Scientist: The target is YxiS, from Bacillales: MDGKEREQQIVSNYQNDEKMMILIYAQWCINHGLDPKAIYMEAYPNQESNNALEEAIELTVPKEESDVISSDMLMNVLQLFGNNDLAFIVQREIEKMEKQEPRK

The starting nanobody is: EVQLVESGGGLVQPGRSLTLSCAASGFSISWYAMGWYRQAPGKQRELVAAIGVGLTDYADSVKGRFTISRDNAKNSIYLQMNSLRPEDTALYYCAAKSIIRRSGPDYWGQGTQVTVSS

Colleague: Every structure and outcome here is a computed prediction, and none is confirmed by experiment.

Scientist: Numbering each chain sequentially, what does the nanobody mutation W31Y do?

Colleague: The modelled interface holds about level, so the starting design remains the current lead. W31, in CDR1, lies against the target's helical residues K19, L23, A52, E55, A56 and L59. Tyrosine loses A52 and A56 but hydrogen-bonds to E55, and new hydrogen bonds appear elsewhere. These gains may offset the smaller ring.

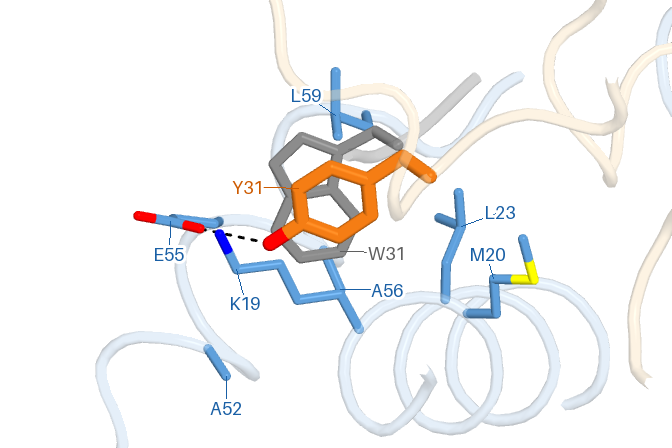
W31Y near target K19, L23, E55 and L59, with the old side chain gray, the new one orange and target residues blue. In every panel, a dashed line is a polar contact in that particular model; the description keeps to bonds found in a majority of the models.

Scientist: What about I100Y, in CDR3?

Colleague: It is predicted to weaken binding greatly, and I100 stays. Isoleucine nestles among target L23, I24, Q27, V61 and I69, while its backbone hydrogen-bonds to S66 and D67. With tyrosine there is no reliable placement to interpret, though the ring may simply be too large for the site.

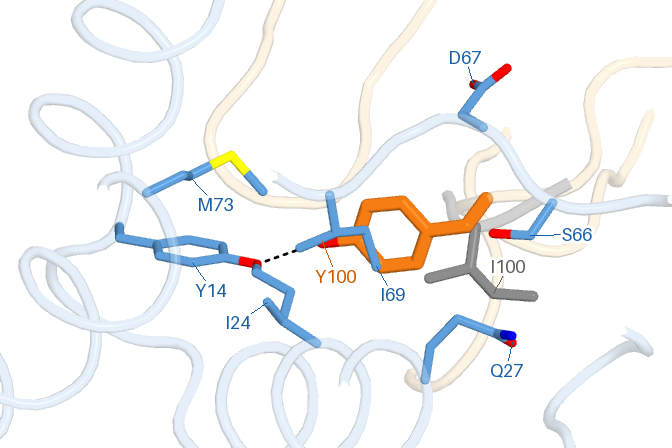
I100Y with target I24, Q27, S66, D67 and I69.

Scientist: How does D57E fare in CDR2?

Colleague: Predicted binding is essentially unchanged, so D57 is retained. Neither acidic side chain makes a lasting contact with the target, which probably leaves the extra length with little to affect.

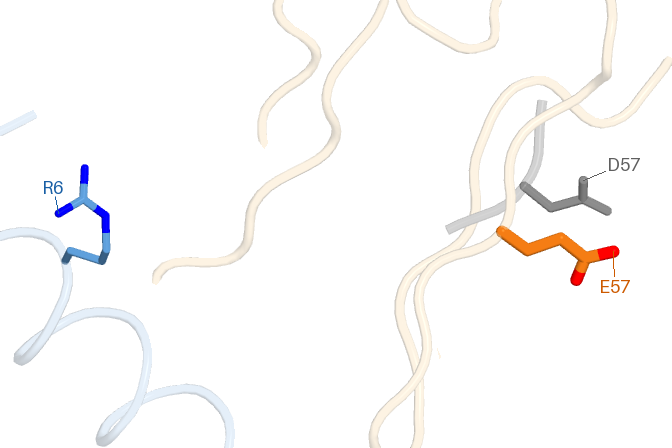
D57E with target R6.

Scientist: What happens when V53F and I100V come together?

Colleague: The modelled interface improves, and this pair becomes the current lead. In CDR2, V53 touches only target M20, whereas phenylalanine also reaches I24. In CDR3, V100 keeps target L23, Q27 and I69 and its backbone hydrogen bonds, but gives up I24 and V61. Nanobody R101 also loses contact with V61. The larger ring plausibly buries more nonpolar surface, but this trial cannot divide the credit between the mutations.

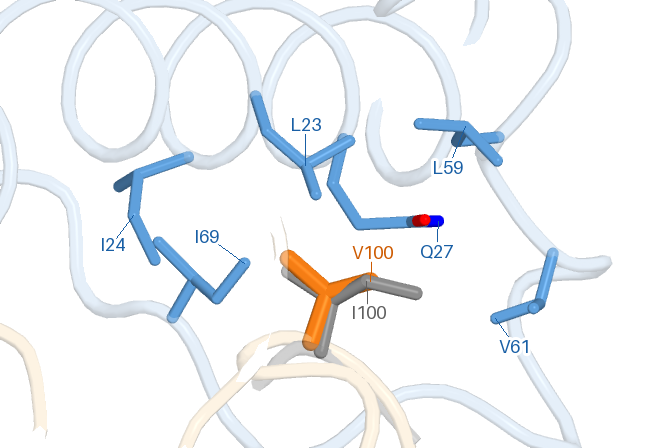
I100V with target L23, I24, Q27, V61 and I69.

Scientist: On that background, what does G54N do?

Colleague: It makes no appreciable difference to the modelled interface and is not carried forward. This CDR2 glycine only grazes target D17, and asparagine does the same, its amide finding no steady partner.

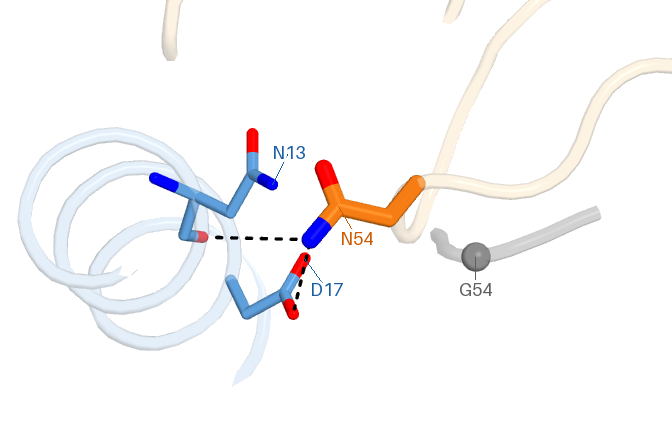
G54N with target N13 and D17.

Scientist: And R101H, in CDR3?

Colleague: Predicted binding stays about the same, and the current lead keeps R101. Arginine forms a salt bridge with target E65, while histidine rests against V61 and E65 instead. That packing may compensate for the lost charge pair, so the salt bridge appears replaceable.

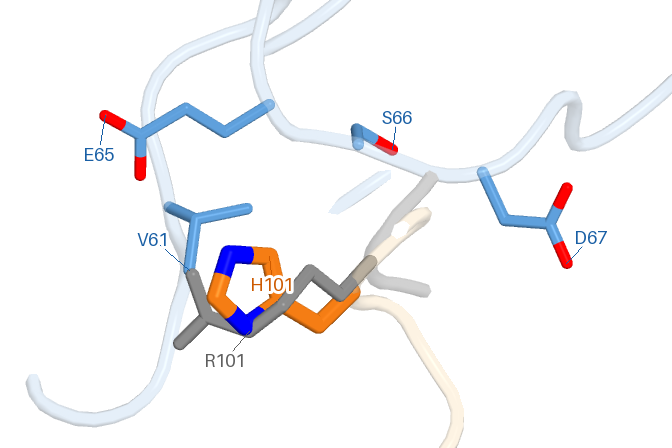
R101H with target V61, E65, S66 and D67.

Scientist: How does W31Y behave with F53 and V100 in place?

Colleague: The modelled interface neither improves nor deteriorates, so W31 stays. Here both rings hydrogen-bond to target E55. Tyrosine loses target A52 but keeps the other packing, while nanobody S30 picks up target K19 and F53 picks up target F81. An aromatic ring with a hydrogen-bond donor seems a reasonable substitute for tryptophan.

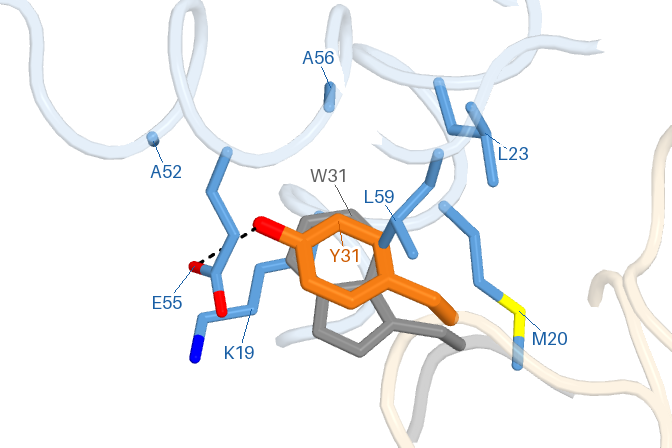
W31Y with target K19, L23, A52, E55, A56 and L59.

Scientist: What comes of W31A combined with R102K?

Colleague: The modelled interface deteriorates sharply, and neither mutation is kept. Alanine merely brushes target M20, L23 and L59, giving up tryptophan's broad packing and its hydrogen bond to E55. In CDR3, K102 preserves the backbone pairing with target E65, trades a hydrogen bond to the S66 backbone for one to that of E64, and lies along E65, S66 and D67. Losing the ring is the likelier cause, although the mutations are not tested separately.

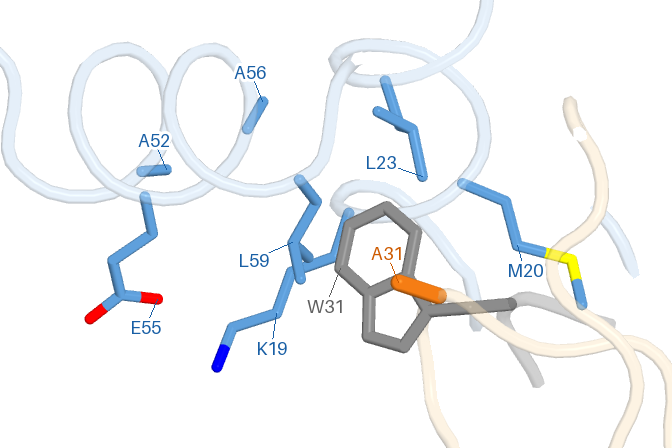
W31A with target K19, M20, L23, E55 and L59.

Scientist: What is the effect of V100R?

Colleague: Binding is predicted to weaken, so valine remains. Arginine leaves valine's site at target L23, Q27 and I69 to touch V61 and form a salt bridge with E65, and the nanobody shifts. Its I99 takes over the backbone pairing with target D67, and its K97 gains a salt bridge there. But I99 loses target M20, and nanobody R101 and R102 lose their bonds to E65. A long, charged side chain apparently fits the original site poorly, and the new salt bridges do not seem to repay the rearrangement.

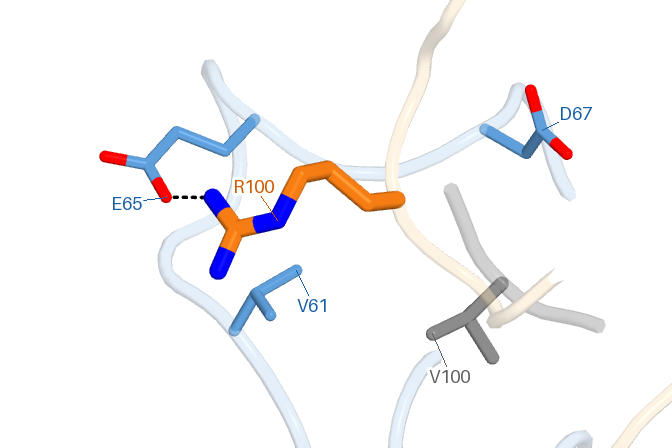
V100R with target V61, E65 and D67, the old binder laid onto the new pose.

Scientist: And V100Y at the same position?

Colleague: The modelled interface deteriorates severely, and the current lead stands. Valine's packing and backbone hydrogen bonds give way to a structure too uncertain to read. Together with the earlier tyrosine and arginine trials, this suggests that the site prefers a compact aliphatic side chain.

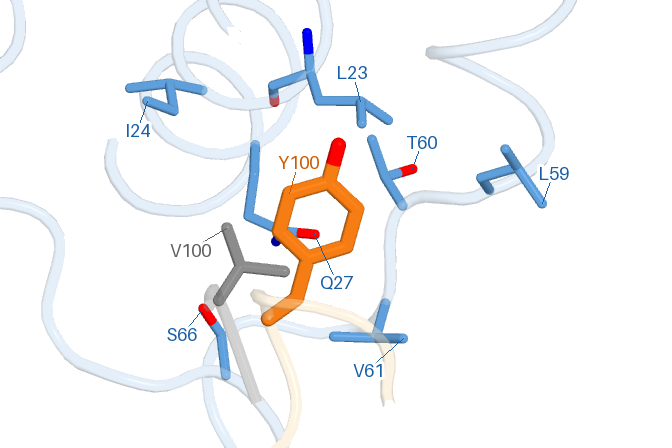
V100Y with target L23, I24, Q27, V61 and S66.

Scientist: How does the trial with W31F and I99L turn out?

Colleague: The pair is predicted to weaken binding and is set aside. Phenylalanine keeps most of tryptophan's packing but loses target A52, and its ring cannot donate the hydrogen bond to E55. In CDR3, L99 touches target M20 and L23, where isoleucine touches M20 and I24. Nanobody S30 also gains target K19. The missing hydrogen bond, the altered branching at position 99, or both could be responsible.

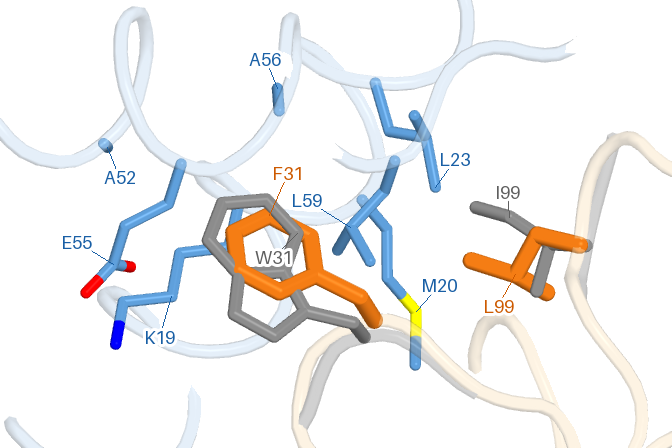
W31F and I99L with target K19, M20, L23, A52 and E55.

Scientist: Back in CDR2, what does G54L do?

Colleague: It is predicted to strengthen binding, and it joins the current lead. Where glycine hardly meets target D17, leucine packs against D17, L80 and F81 and hydrogen-bonds to D17 through its backbone. Neighbouring F53 also gains target M21 and F81. Since asparagine changes little here, the benefit probably depends on a nonpolar side chain reaching the target's hydrophobic patch.

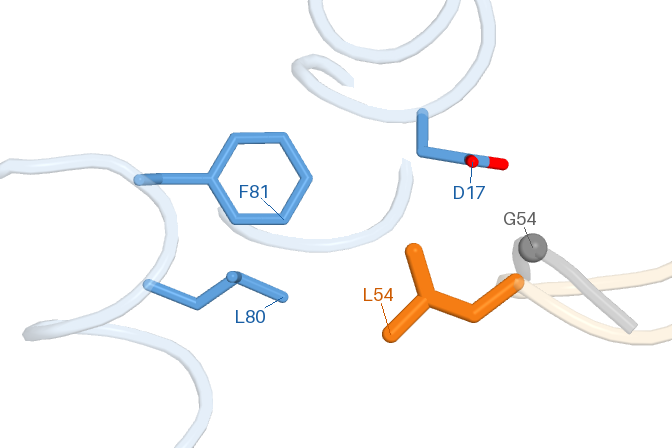
G54L with target D17, L80 and F81.

Scientist: What about S98L, in CDR3?

Colleague: The modelled interface improves, so L98 is carried forward. Serine has no stable contact with the target, whereas leucine reaches its L23 and L59, which nanobody W31 also touches. Covering more of that nonpolar surface likely explains the gain, even though nanobody L54 loses target L80.

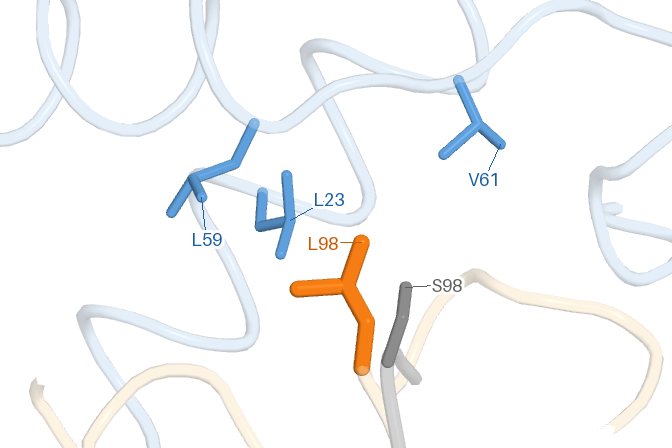
S98L with target L23, L59 and V61.

Scientist: How does Y32S fare in CDR1?

Colleague: Predicted binding weakens, and Y32 is kept. Tyrosine only skims target M20 and L59, and serine skims M20 alone, so the contacts do not really explain the result. The ring might support the surrounding loops, but that is conjecture.

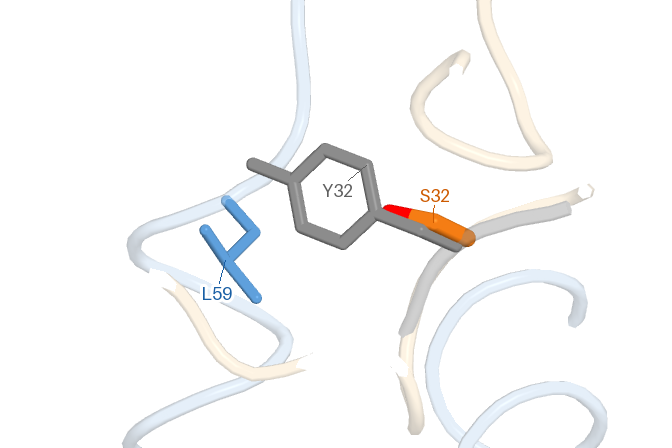
Y32S with target L59.

Scientist: What happens with F53Y?

Colleague: The modelled interface deteriorates greatly, so phenylalanine stays. In the current lead, F53 is surrounded by target D17, M20, M21, I24, V77 and F81. Tyrosine retains only M20, V77 and F81, although nanobody V100 gains target I69. The added hydroxyl is probably hard to accommodate in this mostly nonpolar pocket, where it needs room and would have to shed water.

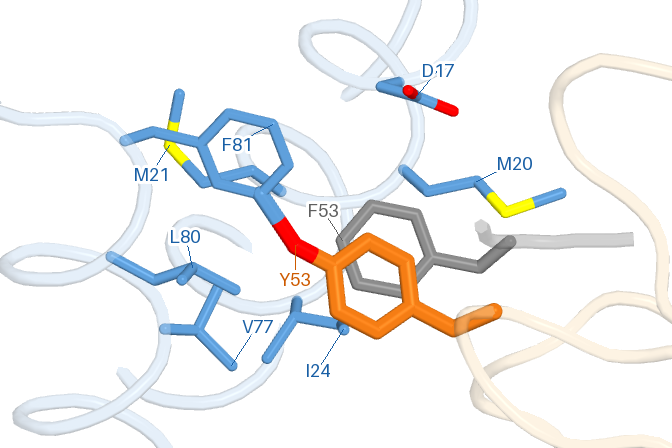
F53Y with target D17, M20, M21, I24, V77 and F81.

Scientist: And W31M together with L54H?

Colleague: Much weaker binding is predicted, and both are dropped. Methionine keeps target K19, L23, E55 and L59 but loses A52, A56 and the hydrogen bond to E55. Histidine hydrogen-bonds to target D17 but lacks leucine's packing against D17 and F81. Nanobody V100 again gains target I69. Both mutated sites lose packing, so either or both may account for the decline.

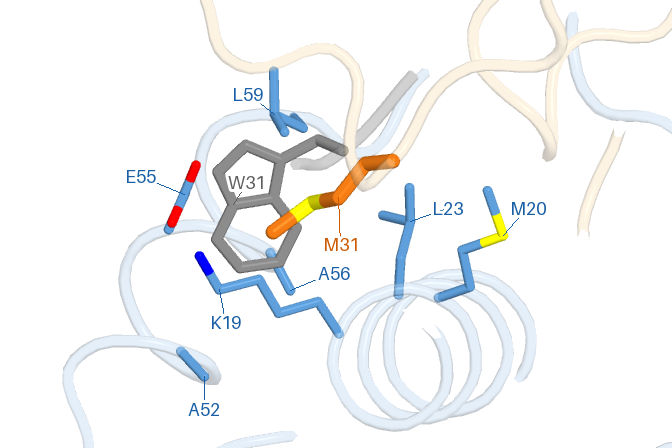
W31M with target K19, L23, A52, E55, A56 and L59.

Scientist: What does W31Y do when paired with F53V?

Colleague: The modelled interface deteriorates, leaving the current lead in place. Y31 keeps the hydrogen bond to target E55 but loses A52 and A56. V53 touches only target M20, abandoning the rest of phenylalanine's pocket, while V100 gains target I69. Because W31Y alone is neutral in earlier backgrounds, F53V is the more likely cause.

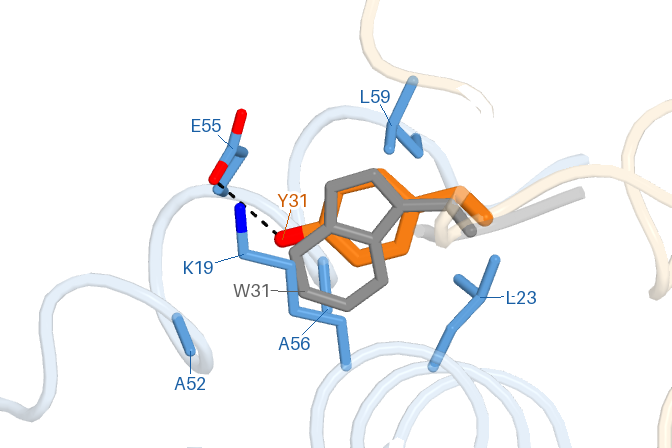
W31Y with target K19, L23, A52, E55, A56 and L59.

Scientist: Which design comes out best overall?

Colleague: The one carrying V53F, G54L, S98L and I100V. Its interface is confidently modelled, and it is predicted to bind far more strongly than the start. Its sequence is: EVQLVESGGGLVQPGRSLTLSCAASGFSISWYAMGWYRQAPGKQRELVAAIGFLLTDYADSVKGRFTISRDNAKNSIYLQMNSLRPEDTALYYCAAKLIVRRSGPDYWGQGTQVTVSS

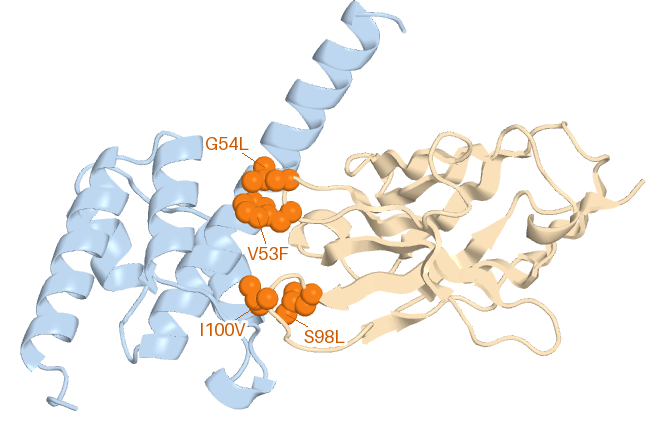
The whole final complex, with the target pale blue, the binder pale orange and side chains that differ from the start as orange spheres.

Scientist: So what does this target want from a binder?

Colleague: The predictions favor broad hydrophobic coverage of its helices. At nanobody position 31 they favor an aromatic ring that spans target K19, L23 and L59 and can hydrogen-bond to E55, with tryptophan and tyrosine about equal. Position 53 suits phenylalanine, in the pocket around target M20, M21, I24, V77 and F81. Leucines at nanobody positions 54 and 98 extend the coverage, the first onto target F81 and the second onto L23 and L59.

Further along CDR3, the favored design keeps I99 against target M20 and L23, and a compact branched residue at position 100. The backbones of nanobody residues 100 and 102 pair with the target's loop at D67 and E65. Nanobody position 101 accepts arginine or histidine, and position 57 either acidic residue.

The predictions argue against tyrosine or arginine at nanobody position 100, tyrosine at 53 and serine at 32. Less directly, because the evidence comes from paired mutations, they also discourage shrinking F53 or giving up the hydrogen-bonding ring at position 31.